# Reading a minibinder's interface with a DUF6855 protein

The target, a DUF6855 domain-containing protein: MATAKAKDTPATKAKAASGDGSKAKPWKLKTPPGTSEYQMYRAADADPPAIVCIAGTTELRYHLSAIEDLHAMLKKHGDWMPLGSADEQKSAADGTVEAWGRSPKNPAKGWYGLKKGLRGRFGMYMPPLLEALGLAEVTHDAKNNRMRAI

The starting binder, 91 residues long: SARERREEALSKGEREVAEAFLEAIIEAAAEGDEKEIYDIKVSLVNFLDKNGVDDDDPFYDKFDEFMKVIYEGGDEREIRRLLREMAELLQ

Predicted complex (target, then binder):
Amino acid sequence: MATAKAKDTPATKAKAASGDGSKAKPWKLKTPPGTSEYQMYRAADADPPAIVCIAGTTELRYHLSAIEDLHAMLKKHGDWMPLGSADEQKSAADGTVEAWGRSPKNPAKGWYGLKKGLRGRFGMYMPPLLEALGLAEVTHDAKNNRMRAI
Amino acid sequence: SARERREEALSKGEREVAEAFLEAIIEAAAEGDEKEIYDIKVSLVNFLDKNGVDDDDPFYDKFDEFMKVIYEGGDEREIRRLLREMAELLQ
Repeated sequence: MATAKAKDTPATKAKAASGDGSKAKPWKLKTPPGTSEYQMYRAADADPPAIVCIAGTTELRYHLSAIEDLHAMLKKHGDWMPLGSADEQKSAADGTVEAWGRSPKNPAKGWYGLKKGLRGRFGMYMPPLLEALGLAEVTHDAKNNRMRAI
Repeated sequence: SARERREEALSKGEREVAEAFLEAIIEAAAEGDEKEIYDIKVSLVNFLDKNGVDDDDPFYDKFDEFMKVIYEGGDEREIRRLLREMAELLQ
């Protein structure tokens, strides 16, 4: 209650996602450094159900369960976790959100990314969504960003 | 096989476009431009998707090998071998 107010309000303006996450009114988001804009929407009727991510001309897809699963993992982790964004074909550093998002030990037993060739960058695109949904705090430095559950 | 499973075989022109993307990745890697490498890779994957190359096409196993070598700054001979093998998988 009162401790939530220690953050001061500027983050609310910077993190306000417009839209409701439908295809007609997608969430409008920025990457953690704030240098690029992208959109996300739920495709709950897709097989498998997905979060669709539109970054420029690129469409990426992450399993819809990623929101709930990432939040639960961060709550259990109980501390800041580095994001560690990496393309699909690059190694992800151990202990990062990116590595978890492709780990055989996560609830999906592997990649949350759904489109072969474009399954990476989980640690870039998912954290700002959780932040916009009020589920996580994300840093916004030029590099080496981190997140934790709320 | 995966090639025959595609809705349509890639046309000669489509194969040439895909190969041009692969060459462009090699050129971006030689310049050390990691952002450009990623952007071209995305364009190639989108192009293949639009033209019926499914996620489970064997091209993608070879492509993963190629991209790992590209990101690691690997041997030009290995890069050229992988390029040739990918071109064969696109036929």

The site on the target includes a loop running from D87 to K90, a loop stretch from L114 to L118, nearby R121 and Y125, and T57 with the strand residues T58 to L60. The binder faces it with helices 2 and 3 and the loop between them.

Every structure and every shift in binding described here is computed, and none is measured. Each round alters the incumbent, the best design so far, and is judged against it.

## Facing the target's D87–K90 loop

Round 1. Binder residues M67 and K68, on helix 3, both rest against the target's Q89. Do M67L and K68Y together raise, lower or preserve predicted binding?

Result: They lower it sharply. The model cannot place the variant reliably, so its contacts are unknown. A branched leucine and a bulky ring may fit around Q89 less well than two flexible chains, but their effects cannot be separated.

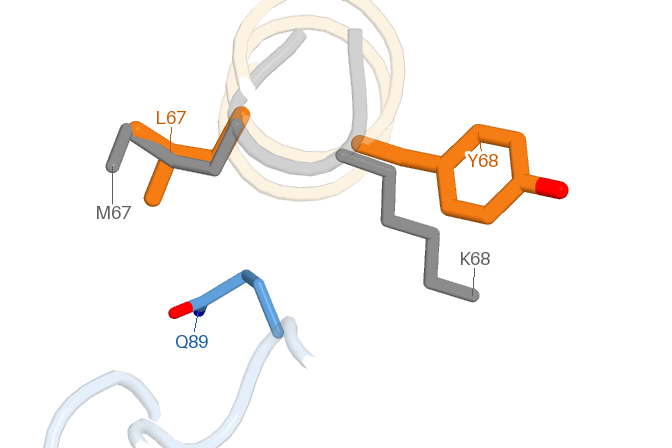
Binder changes M67L and K68Y beside target Q89, with old side chains gray, new ones orange and target residues blue. Each close-up shows one of several predicted models, with close polar atoms joined by dashes; the text goes by what most predictions agree on, which may be fewer bonds.

Round 2. The binder's K41, on helix 2, forms a salt bridge with target D87 and hydrogen-bonds to Q89 and the G117 backbone. Its F63, on helix 3, only grazes Q89. True or false: K41E with F63Q has little effect on predicted binding.

Result: False; it deteriorates greatly, and no dependable pose emerges. Glutamate would put negative charge next to D87, and losing the phenylalanine might also loosen the binder's own packing.

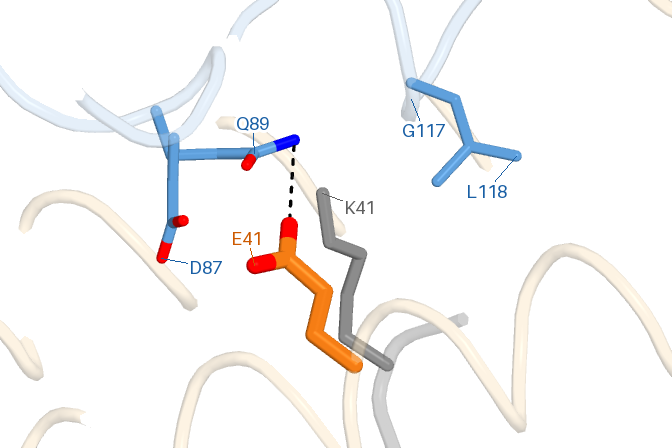
Binder change K41E near target D87, Q89, G117 and L118.

Round 3. The binder's E34, on helix 2, makes a salt bridge with target K90. How does E34I compare with the incumbent in predicted affinity?

Result: It falls short. I34 keeps no consistent contact with the target. A hydrocarbon side chain cannot pair with lysine's charge, so the missing salt bridge is the likely cost.

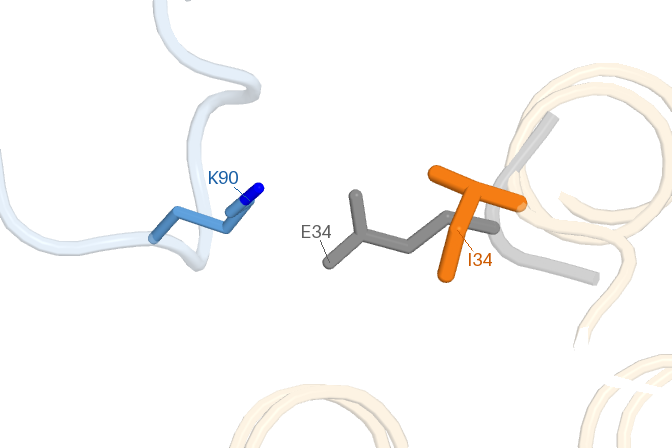
Binder change E34I beside target K90.

Round 4. On helix 2, binder Y38 lies against target D87 and R121. On helix 3, binder D64 touches and hydrogen-bonds to target Q89 and pairs with K116, but sits near the similarly charged E88. Do Y38R and D64L strengthen, weaken or maintain modelled binding?

Result: They weaken it severely, leaving the pose uncertain. Leucine would relieve repulsion from E88 but forfeit the polar bonds, while arginine would bring positive charge toward R121. Either could be responsible.

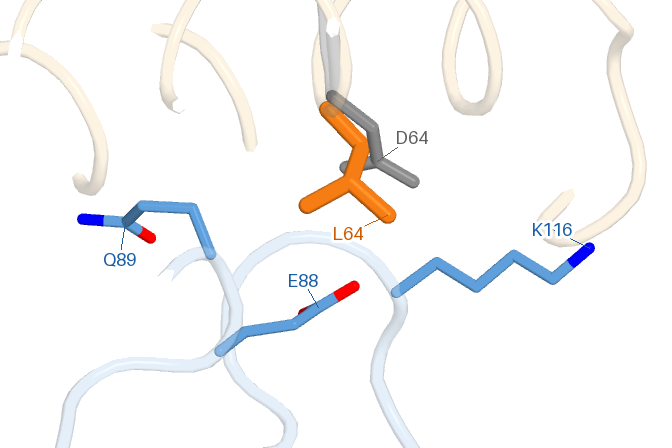
Binder change D64L among target E88, Q89 and K116.

Round 5. E34Y replaces the binder's charged partner for target K90, and M67S replaces a methionine lying against target Q89. True or false: expected binding stays about the same.

Result: False; it drops steeply, and the model settles on no trustworthy arrangement. Tyrosine cannot form the salt bridge and serine is probably too short to cover Q89, so both may contribute.

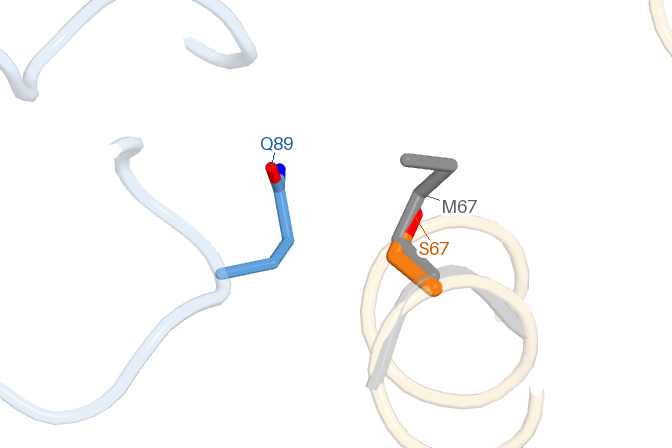
Binder change M67S near target Q89, with the variant laid onto the earlier design's pose.

Round 6. Binder K41 links target D87, Q89 and the G117 backbone. How does K41Y, on its own, compare with the incumbent in computed affinity?

Result: It falls far short, with no reliable pose. This time the loss belongs to position 41 alone. Lysine's charged tip can donate hydrogen bonds in several directions, which a neutral, rigid tyrosine presumably cannot reproduce between these loops.

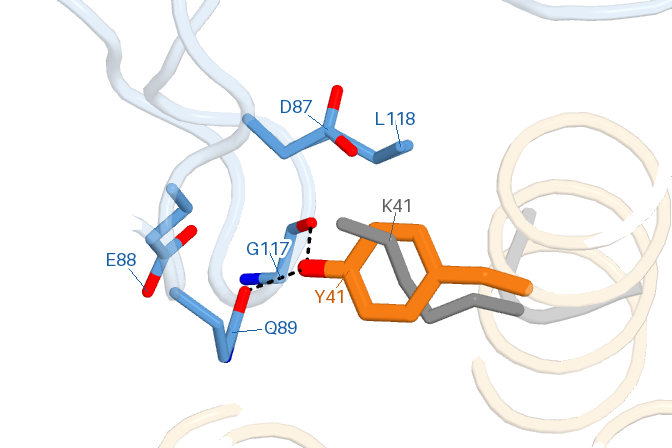
Binder change K41Y near target D87, E88, Q89, G117 and L118.

## Around the target's R121 and K90

Round 7. On helix 2, binder K35 has no regular target contact, while Y38 leans on target D87 and R121. Do K35D and Y38F raise, lower or preserve predicted binding?

Result: They raise it, and this variant becomes the incumbent. D35 forms a salt bridge with R121, and F38 adds target L60 and L118 to the old ring's contacts. Binder E34 now also packs against K90, although binder V42 and V45 lose their packing on L118, and D55 its packing on K116. The charge reversal plausibly suits the arginine, and a ring without a hydroxyl suits the leucines, but neither change is tested alone.

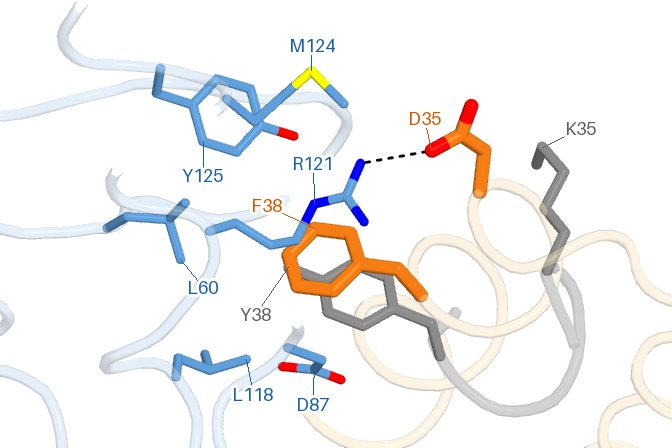
Binder changes K35D and Y38F with target L60, D87, L118, R121 and Y125.

Round 8. Binder F38 sits among target L60, D87, L118 and R121. Binder Y71, on helix 3, hydrogen-bonds to D87 and covers D87, Q89 and K90. True or false: F38Y with Y71E leaves modelled binding nearly unchanged.

Result: False; it worsens greatly, and the variant cannot be placed with confidence. The starting design holds a pose with Y38, so suspicion falls more on E71, which removes a broad ring and brings an acid toward D87. The round does not prove this.

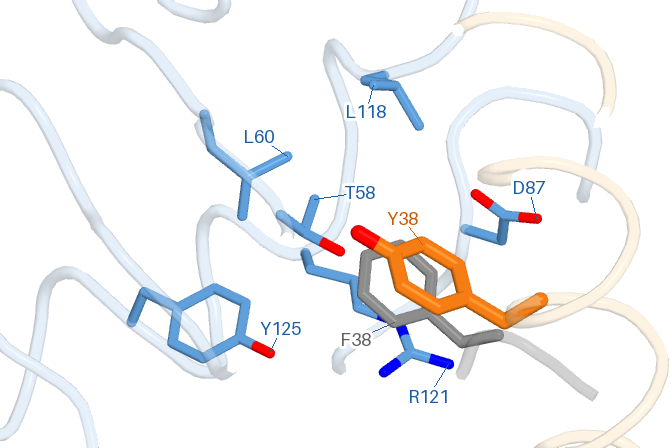
Binder change F38Y near target T58, L60, D87, L118, R121 and Y125.

Round 9. Binder E34 packs and pairs with target K90, while Y71 covers the same loop and hydrogen-bonds to D87. Where does E34Q with Y71F stand against the incumbent in expected affinity?

Result: Far below it. Q34 offers K90 a hydrogen bond in place of a salt bridge, and F71 keeps the packing but loses the bond to D87. Binder V42 and V45 regain target L118, and binder Y60 touches K116. That extra packing apparently cannot make up for the polar interactions given up.

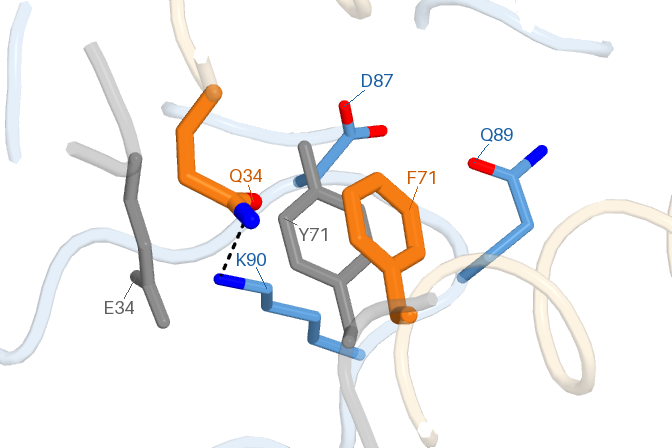
Binder changes E34Q and Y71F beside target D87, Q89 and K90.

## Helix 3 beside the target's Q89 and K116

Round 10. Binder K68 lies against target Q89. Does K68L increase, decrease or maintain computed binding?

Result: It decreases it greatly. L68 scarcely reaches Q89, though binder V42 regains target L118. Lysine's reach, or its charge near this acidic loop, may matter, but the contacts alone do not explain so large a loss.

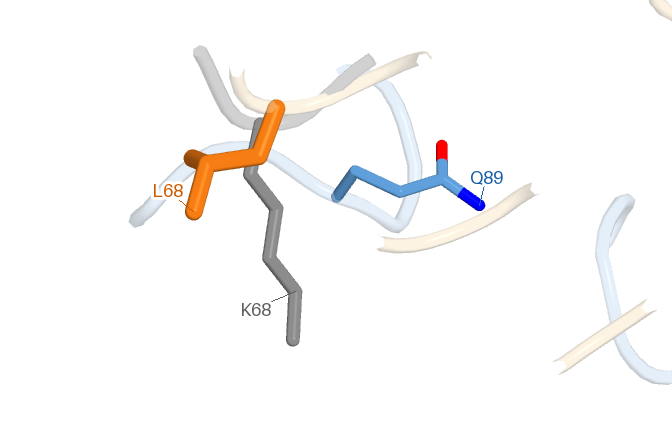
Binder change K68L beside target Q89.

Round 11. In the incumbent, neither Y60 nor E72 on the binder's helix 3 holds a steady target contact. True or false: Y60M with E72K makes little difference to predicted binding.

Result: False; it improves, and both changes pass into the new incumbent. M60 packs against target K116, while K72 makes no lasting contact. Binder K41 gains packing on target L118, and V42 on target L60 and L118, while E34 keeps only its salt bridge to K90. Flexible methionine may fit well along the hydrocarbon part of K116, though an indirect effect of K72 remains possible.

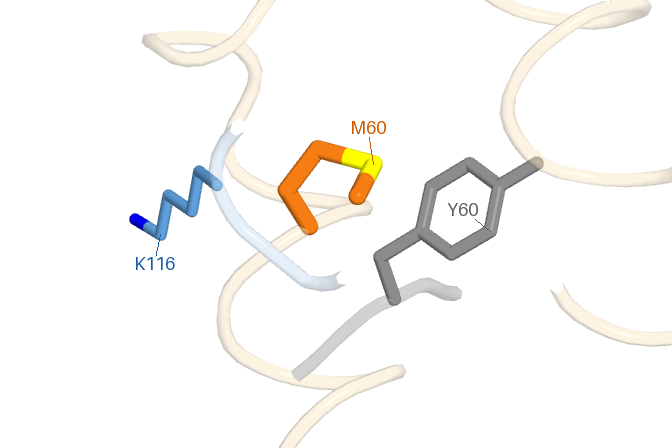
Binder change Y60M beside target K116.

## Helix 2 along the target's strand and loops

Round 12. Binder N46, on helix 2, now hydrogen-bonds to the backbone of target E59, and K68 still rests on Q89. How does N46K with K68A compare with the incumbent in modelled affinity?

Result: It trails by a wide margin. K46 bonds to the target's T57 backbone instead and touches T58, while A68 hardly meets Q89. Binder D64 regains a salt bridge with K116, but K41 loses its packing on target L118, and V42 on target L60. Shortening residue 68 fits the loss in round 10, though K46 may share the blame.

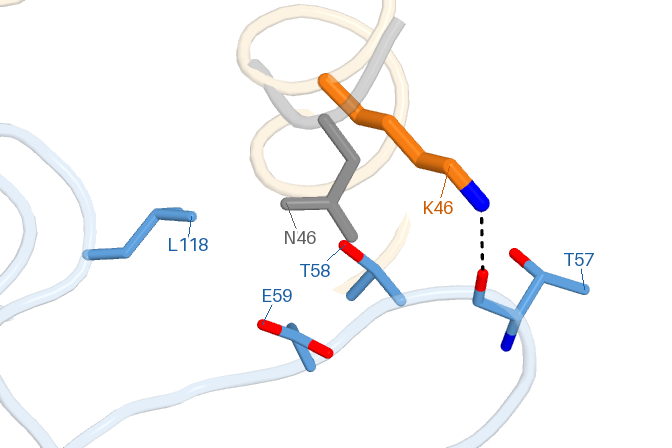
Binder change N46K near target T57, T58, E59 and L118.

Round 13. Binder E34 pairs with target K90, and binder V42, on helix 2, nestles against target T58, L60 and L118. Do E34T and V42F raise, lower or preserve expected binding?

Result: They lower it. T34 only brushes K90 and R121, while F42 keeps valine's contacts and adds target A55 and E59. As in round 3, the missing salt bridge could account for the decline, so the larger ring's own effect remains unknown.

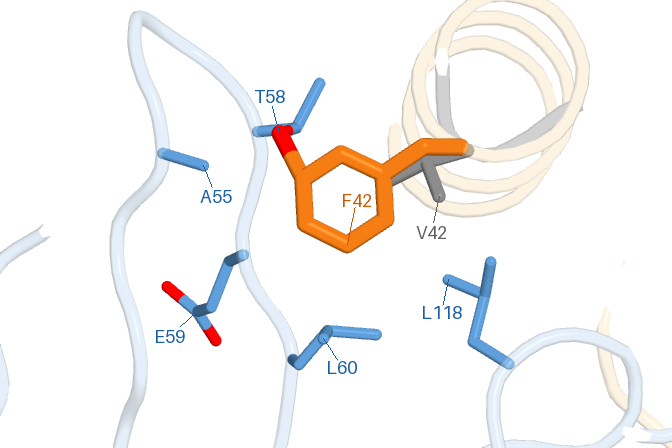
Binder change V42F against target A55, T58, E59, L60 and L118.

Round 14. Binder K41 now packs against target L118 as well as bonding to D87, Q89 and G117. True or false: K41P barely alters computed binding.

Result: False; it deteriorates sharply, and no credible pose is found. Proline cannot make lysine's polar bonds, and because it lacks a backbone NH it may also distort helix 2.

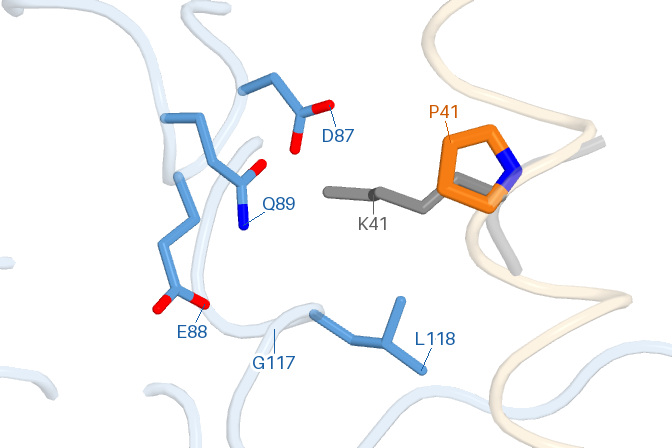
Binder change K41P near target D87, Q89, G117 and L118, with the variant laid onto the earlier design's pose.

Round 15. Binder K41 bridges the target's D87 and G117 loops, and V45, a helical turn away, touches target K115 and L118. How does K41D with V45L measure up to the incumbent in predicted affinity?

Result: It is far weaker, and its placement is unresolved. Aspartate is short and would probably repel D87. Since replacing K41 alone is enough to lose the pose, this says little about L45.

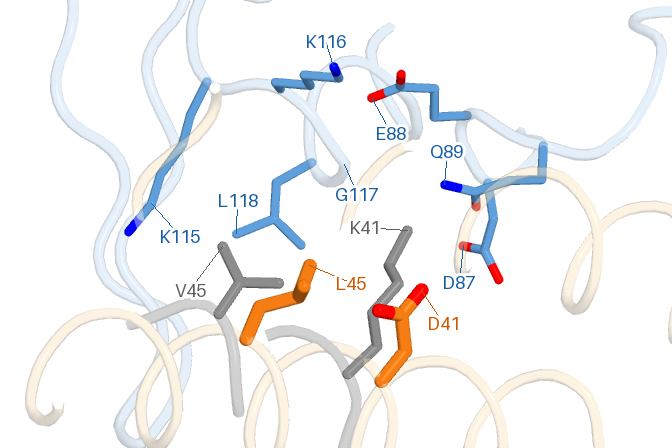
Binder changes K41D and V45L near target D87, Q89, K115, G117 and L118.

Round 16. Binder S43, on helix 2, only just touches target T58. Does S43R raise, lower or preserve modelled binding?

Result: It raises it, and the variant becomes the incumbent. R43 packs against T58 without forming a salt bridge, so the gain probably comes from a longer side chain covering surface that serine hardly reaches.

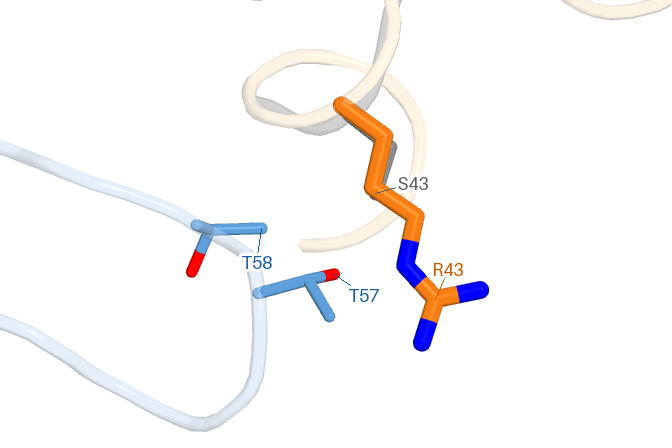
Binder change S43R beside target T57 and T58.

## The whole interface

The best design carries K35D, Y38F, S43R, Y60M and E72K. It is predicted to bind far better than the starting design, with a confidently modelled interface.

Its sequence: SARERREEALSKGEREVAEAFLEAIIEAAAEGDEDEIFDIKVRLVNFLDKNGVDDDDPFMDKFDEFMKVIYKGGDEREIRRLLREMAELLQ

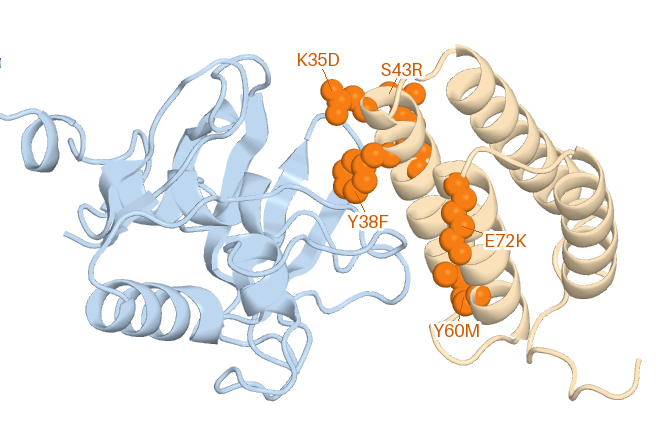
The final complex, with the target pale blue, the binder pale orange and side chains that differ from the start shown as orange spheres.

At the target's D87–K90 loop, the predictions favor precise polar partners. Binder position 41 needs lysine to join D87, Q89 and the G117 backbone, and position 34 prefers glutamate opposite K90. Binder K68 lies along Q89, where its length appears useful. D64, M67 and Y71 complete this face, although each is replaced only alongside another change.

Around target T58, L60 and L118, the predictions favor nonpolar packing from binder F38, V42 and V45, extended by the long R43, with N46 bonding to the target's E59 backbone. The target's basic residues meet binder acids: R121 pairs with D35, K115 with D49 and D55, and K116 with D61, while binder M60 packs alongside K116. Support for D35, F38 and M60 comes from paired changes.

The predictions argue against replacing binder K41, removing the charge at 34 or shortening K68. They also suggest keeping acids away from target D87, and not trading this site's salt bridges and hydrogen bonds for extra packing.